# Tuning a minibinder against a thioredoxin family protein

The binder covers a helix and a neighbouring loop on its target, a thioredoxin family protein from Candidatus Saccharibacteria. The helix presents a small hydrophobic patch alongside charged side chains, while the loop offers aspartates, a glycine and a valine.

Target sequence: MRVVMVYREKSEHRMAVETFLREYRYRTGREIETLDPDTREGVAFCRLYDIVEYPTIVAVTDDGVLYQRWRGAQLPTINEVQSAALA

Starting binder, 91 residues: SNGETEAEVIERLIRFVDERRLPEELRRAVREMRGLSGPRLGKAARDAYFLAVRLVEDDEILDGAGTILEELLRVADRDAEEAERRARRRQ

The two are predicted to dock like this:
Amino acid sequence: MRVVMVYREKSEHRMAVETFLREYRYRTGREIETLDPDTREGVAFCRLYDIVEYPTIVAVTDDGVLYQRWRGAQLPTINEVQSAALA
Amino acid sequence: SNGETEAEVIERLIRFVDERRLPEELRRAVREMRGLSGPRLGKAARDAYFLAVRLVEDDEILDGAGTILEELLRVADRDAEEAERRARRRQ
């Protein structure tokens, strides 16, 4: 499972998102890939997975199929994301 | 549905990449979609879109390709759902 955090560093959500990313790394030993929605790759990713709100976390299969999505400023728990990553 | 078939959308995408003489790797990837359906077509379409992001410099051309690929994904998902419904009726 590929897990991607889509957010803008120049947003009010930066601190909460980056705190979540640090705690995830600390507790799981794994990293979550980040993506800026304003880059060419970010625009394409958001278009493909219909991401219109930030922050958003997605888990996608190796075949690129959307498995799970968490949209908006209320981030999921680290356990929820880890469970999706290991599914 | 009254929309285009998977095969019709694939041929439109092939024409799109050929008319613009896009990189051969991308044109080959799109042609390899012929005969695919459902989940296999969906994977091929997603892979081709990210390949296009890497290879196509013109943003307007990339946007045009993305639009056709999104339509292909919608058609592939519709056909996969129909196949599942038919399988359930046999049980």

All structures and binding effects described here come from computation rather than measurement. Each design is made from, and compared with, the best one so far, called the reference.

## 1. Arginine 46 to alanine and glutamate 57 to histidine

Changing binder arginine 46 to alanine and glutamate 57 to histidine has a strongly negative predicted effect. In the reference, Arg46 on helix 3 lies against target Leu48 and Gly64 and hydrogen-bonds to the glycine's backbone, while Glu57, in a loop, only grazes target Arg40. The variant cannot be placed reliably on the target. Losing the arginine is a plausible cause, but the changes are not tested separately.

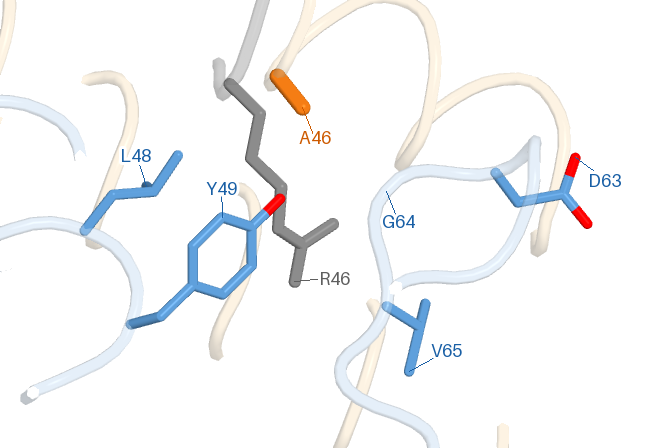
Arginine 46 to alanine, with the old side chain gray, the new one orange, and target Leu48, Tyr49, Asp63, Gly64 and Val65 blue. In every panel, a dashed line is a polar contact in that particular model; a bond that most other predictions lack is treated as absent in the text.

## 2. Glutamate 70 to asparagine

The design that changes glutamate 70 to asparagine scores far below the reference. Binder Glu70, on helix 4, rests against target Arg47 and forms a salt bridge with it. Asparagine is shorter and uncharged, which may explain why no dependable complex emerges. The starting design remains the reference.

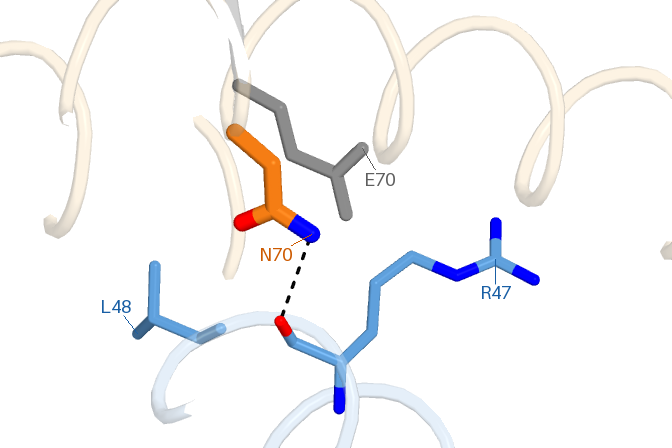
Glutamate 70 to asparagine, beside target Arg47 and Leu48.

## 3. Tyrosine 49 to valine

With the change of tyrosine 49 to valine, the binder is predicted to bind better and becomes the reference. Its Tyr49, on helix 3, sits against target Ala44 and Leu48, whereas valine just brushes Ala44.

Elsewhere, binder Arg46 gains a hydrogen bond to the backbone of target Asp63, and binder Val53 meets target Glu41. At target Arg47, the hydrogen bond from binder Thr67 and the packing from Glu70 are lost, although the salt bridge stays. The smaller side chain may let helix 3 settle more favorably.

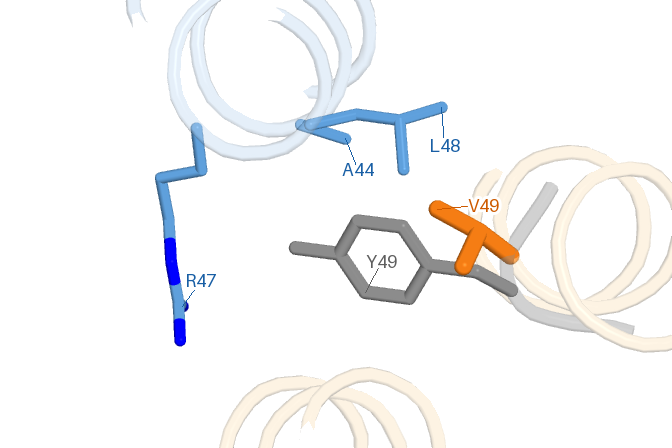
Tyrosine 49 to valine, with target Ala44, Arg47 and Leu48.

## 4. Leucine 62 to glutamine

Changing leucine 62 to glutamine gives a design that is far inferior by the score. Binder Leu62, on helix 4, has only marginal contact with target Arg40, yet the variant has no trustworthy binding arrangement. That contact hardly explains so large an effect. A polar amide here might disturb the binder's own packing.

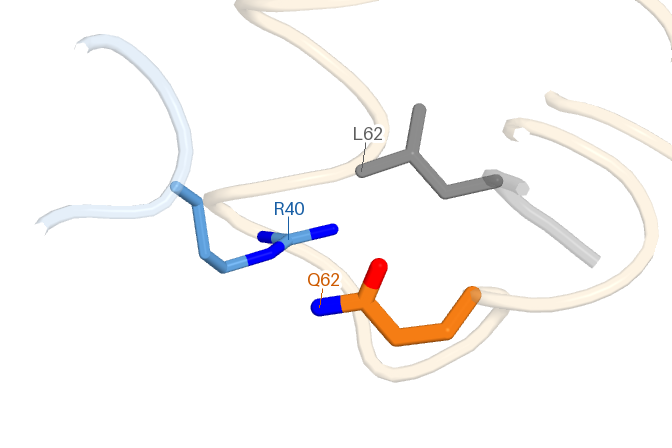
Leucine 62 to glutamine near target Arg40, with the variant laid onto the earlier design's pose.

## 5. Glutamate 70 to aspartate

The predicted effect of changing glutamate 70 to aspartate is about neutral, so the reference keeps Glu70. Aspartate preserves the salt bridge to target Arg47 and packs against it, and binder Thr67 regains its hydrogen bond to that arginine. Since the similarly sized asparagine fares badly in design 2, negative charge seems to matter more here than length.

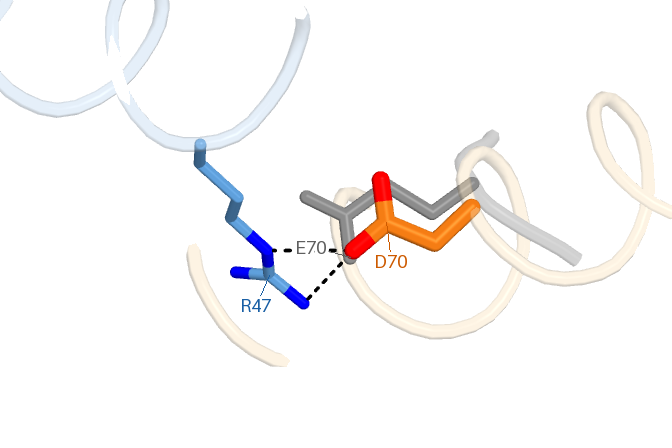
Glutamate 70 to aspartate, next to target Arg47.

## 6. Lysine 43 to tyrosine

The binder is predicted to bind far worse after changing lysine 43 to tyrosine. Its Lys43, on helix 3, leans on Asp63 in the target's loop, and with tyrosine the complex becomes uncertain. A flexible, positive side chain probably suits this acidic loop better than a neutral ring, although no salt bridge is modelled.

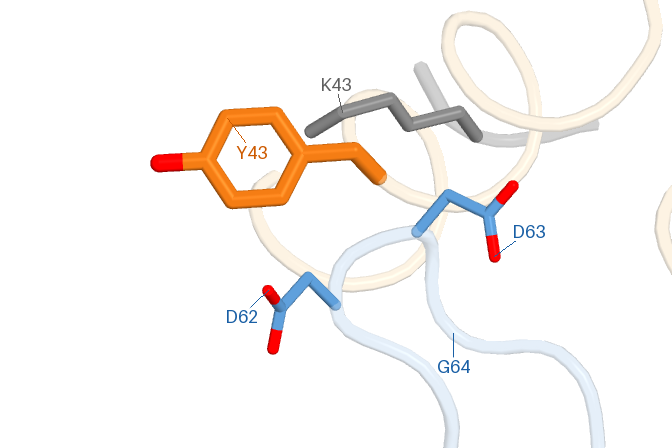
Lysine 43 to tyrosine, with target Asp62, Asp63 and Gly64.

## 7. Aspartate 79 to asparagine

Changing aspartate 79 to asparagine leaves the score roughly level and is not carried forward. Neither residue, at this position on binder helix 4, keeps contact with the target, which fits the indifference to losing a charge.

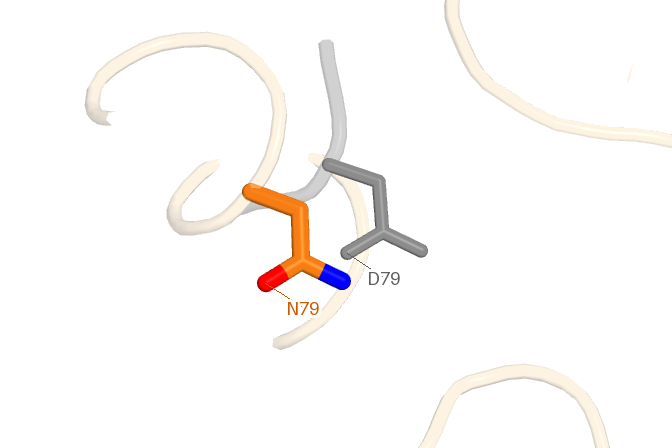
Aspartate 79 to asparagine, with no target residue close enough to draw.

## 8. Leucine 62 to alanine

The design changing leucine 62 to alanine scores about even with the reference, which keeps its leucine. Alanine likewise only skims target Arg40. Binder Glu70 gains packing against target Arg47, while binder Val53 loses its packing against target Glu41. A large side chain thus appears unnecessary, suggesting that glutamine's polarity is the difficulty in design 4.

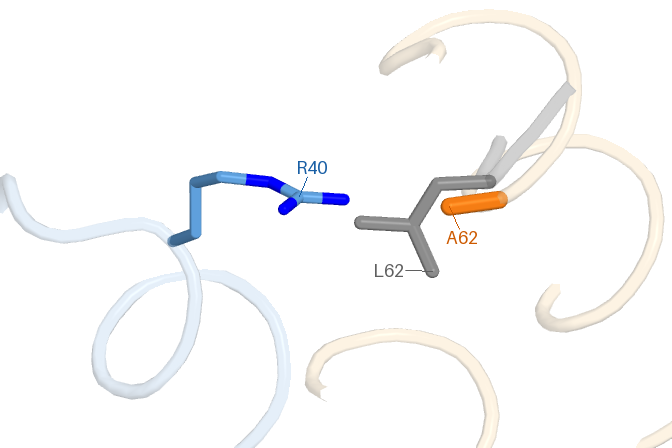
Leucine 62 to alanine, near target Arg40.

## 9. Lysine 43 to asparagine

For lysine 43 to asparagine, the predicted effect is sharply negative. The binder gives up the lysine that meets target Asp63, and no convincing complex results. Both a large aromatic and a small polar replacement fare poorly, so bulk alone is an unlikely explanation. Lysine's charge, flexible reach or both probably matter.

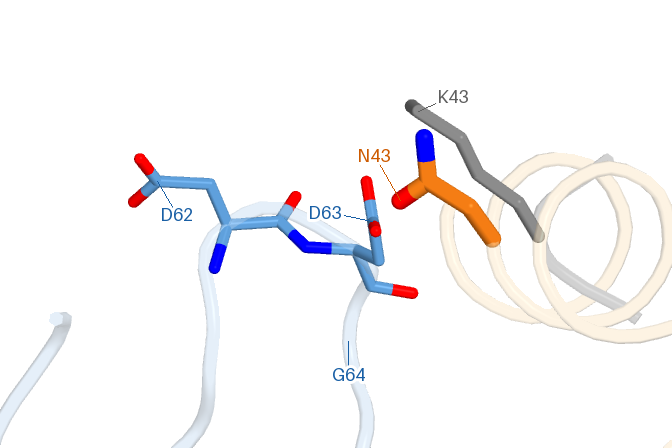
Lysine 43 to asparagine, beside target Asp62, Asp63 and Gly64.

## 10. Glutamate 57 to tryptophan and glutamate 70 to aspartate

Together, glutamate 57 to tryptophan and glutamate 70 to aspartate score far below the reference. Beforehand, binder Glu57 lightly touches target Arg40 and binder Glu70 pairs with target Arg47; afterward, the binder's placement is unreliable. Asp70 alone is neutral in design 5, so suspicion falls on tryptophan or on the combination. The bulky ring may suit the binder's loop poorly.

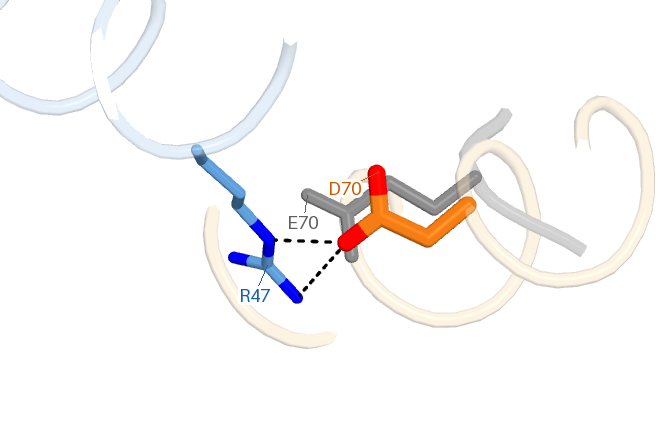
Glutamate 70 to aspartate, with target Arg47.

## 11. Arginine 78 to glutamate

After changing arginine 78 to glutamate, the binder is predicted to bind about equally well, and the reference stands. This helix 4 position has no lasting target contact before or after, which probably explains why even a charge reversal is tolerated.

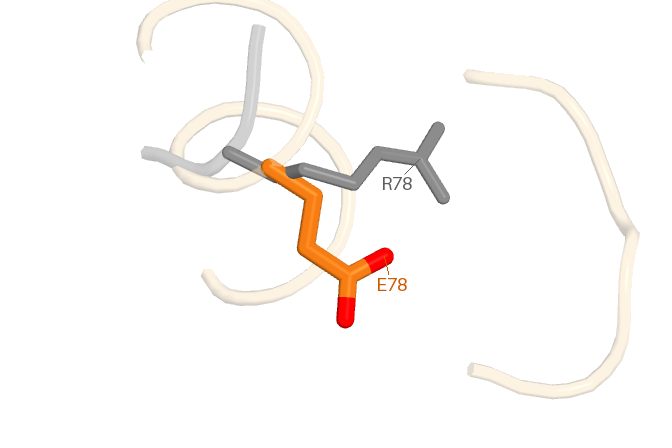
Arginine 78 to glutamate, with no target residue near enough to show.

## 12. Glutamate 57 to proline and leucine 73 to valine

The design combining glutamate 57 to proline with leucine 73 to valine is superior by the score and becomes the reference. Binder Pro57, like glutamate, only grazes target Arg40. On helix 4, Val73 nestles against target Leu48, which the leucine scarcely touches.

Binder Arg46 now reaches target Val65 but loses its hydrogen bond to the backbone of target Asp63. Binder Phe50 adds contact with target Glu41, and Thr67 again hydrogen-bonds to target Arg47. Proline may stiffen the loop and valine may improve the hydrophobic fit, but neither can be credited alone.

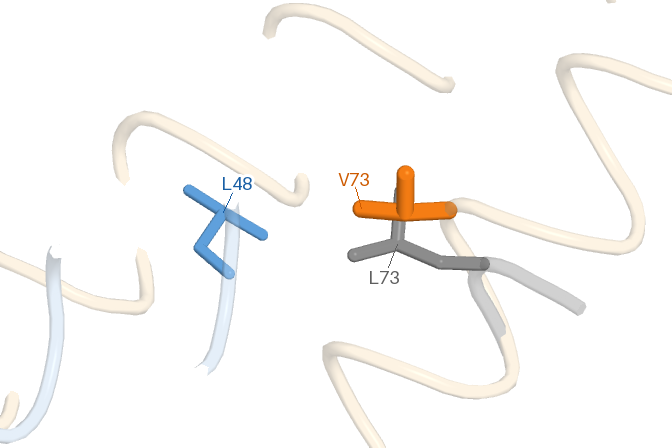
Leucine 73 to valine, beside target Leu48.

## 13. Valine 53 to glutamate

Changing valine 53 to glutamate makes the design far inferior by the score. Binder Val53, on helix 3, fits against target Arg40 and Glu41 and makes a backbone hydrogen bond to Arg40. The variant yields no reliable bound structure. Although glutamate could in principle pair with the arginine, burying a negative charge beside target Glu41 is probably costly.

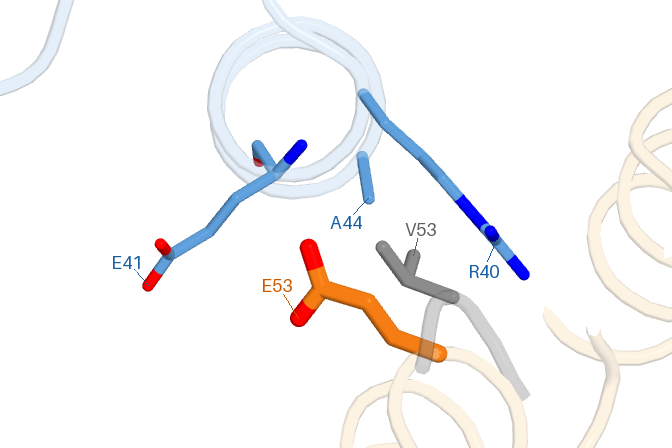
Valine 53 to glutamate, with target Arg40, Glu41 and Ala44.

## 14. Alanine 87 to arginine

The predicted effect of alanine 87 to arginine is negligible, and the change is not kept. The position lies toward the far end of binder helix 4, where even the long arginine finds no steady partner on the target.

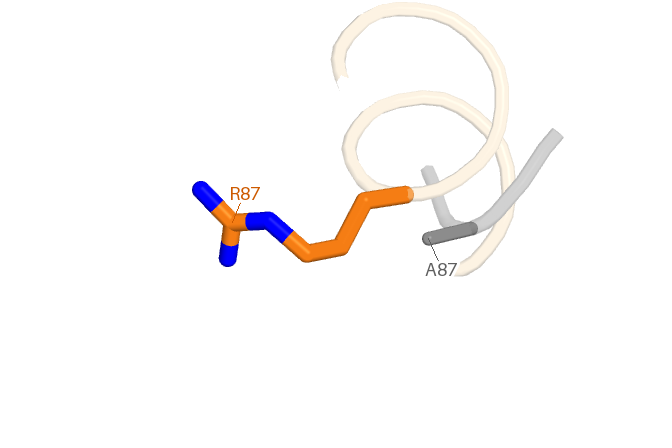
Alanine 87 to arginine, with no target residue within drawing range.

## 15. Proline 39 to arginine

Changing proline 39 to arginine has a positive predicted effect, and this design becomes the reference. Binder Pro39, on helix 3, makes no sustained target contact, whereas arginine lies against target Val65. Arginine's long hydrocarbon stem can pack against nonpolar groups, so the gain plausibly comes from covering more of the target's loop. Its charge may also suit the aspartates there.

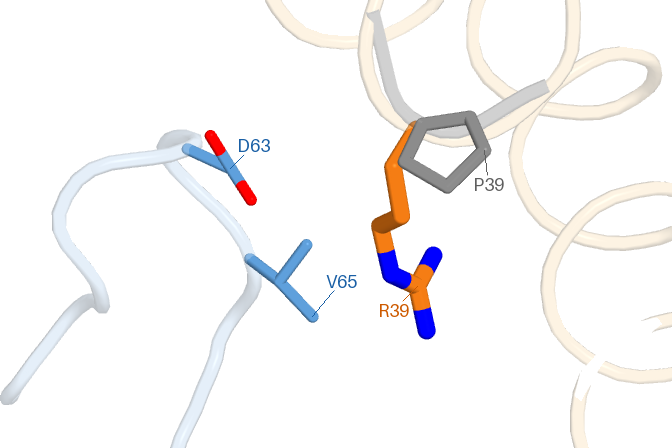
Proline 39 to arginine, near target Asp63 and Val65.

## 16. Arginine 39 to valine and arginine 46 to methionine

With the changes arginine 39 to valine and arginine 46 to methionine, the binder is predicted to bind far worse, and neither is kept. Binder Val39 meets target Asp63 instead of Val65. Binder Met46 still rests on target Leu48 and Gly64, but loses the contact with Val65 and the hydrogen bond to the Gly64 backbone. Both changes also remove positive charge near an acidic loop. Hydrophobic contact alone seems insufficient here, though each change's share is unknown.

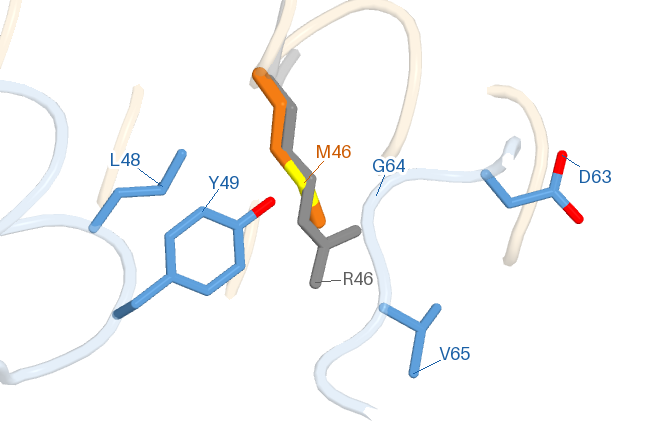
Arginine 46 to methionine, with target Leu48, Tyr49, Asp63, Gly64 and Val65.

## What this target wants from a binder

Design 15 is the best overall, scoring far above the start with a confidently predicted interface. It carries proline 39 to arginine, tyrosine 49 to valine, glutamate 57 to proline and leucine 73 to valine.

Final sequence: SNGETEAEVIERLIRFVDERRLPEELRRAVREMRGLSGRRLGKAARDAVFLAVRLVPDDEILDGAGTILEELVRVADRDAEEAERRARRRQ

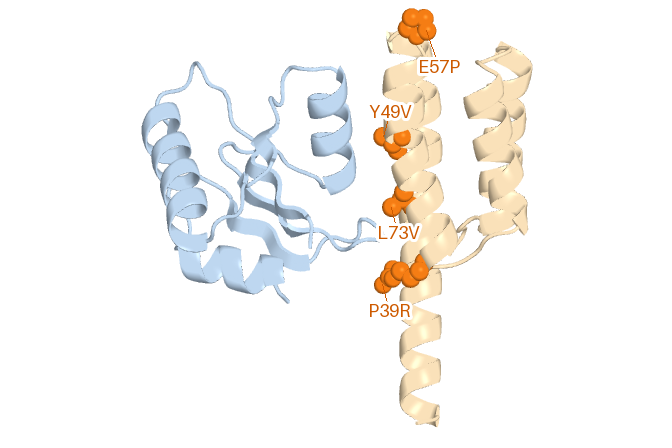
The whole final complex, with the target pale blue, the binder pale orange and side chains that differ from the start as orange spheres.

Facing the target's acidic loop, the predictions favor long, positive side chains: binder Arg39, Lys43 and Arg46, the last also hydrogen-bonding to the backbone of target Gly64. Along the target's helix they favor nonpolar packing, with binder Phe50 covering target Glu41, Ala44, Phe45 and Leu48, and binder Val53 against target Arg40 and Glu41. Valine is preferred to tyrosine at binder position 49, and Pro57 and Val73 are favored as a pair.

The target's arginines take polar partners in the model. Target Arg40 has a salt bridge with binder Asp59 and backbone hydrogen bonds with Val53 and Val56. Target Arg47 has a hydrogen bond with binder Thr67 and salt bridges with binder Asp63 and Glu70, where aspartate also serves.

The predictions argue against neutral replacements at binder positions 43 and 70, glutamate at 53, glutamine at 62, removing Arg39 and Arg46 together, and probably tryptophan at 57. The charge changes tried at 78, 79 and 87, away from the interface, make little predicted difference.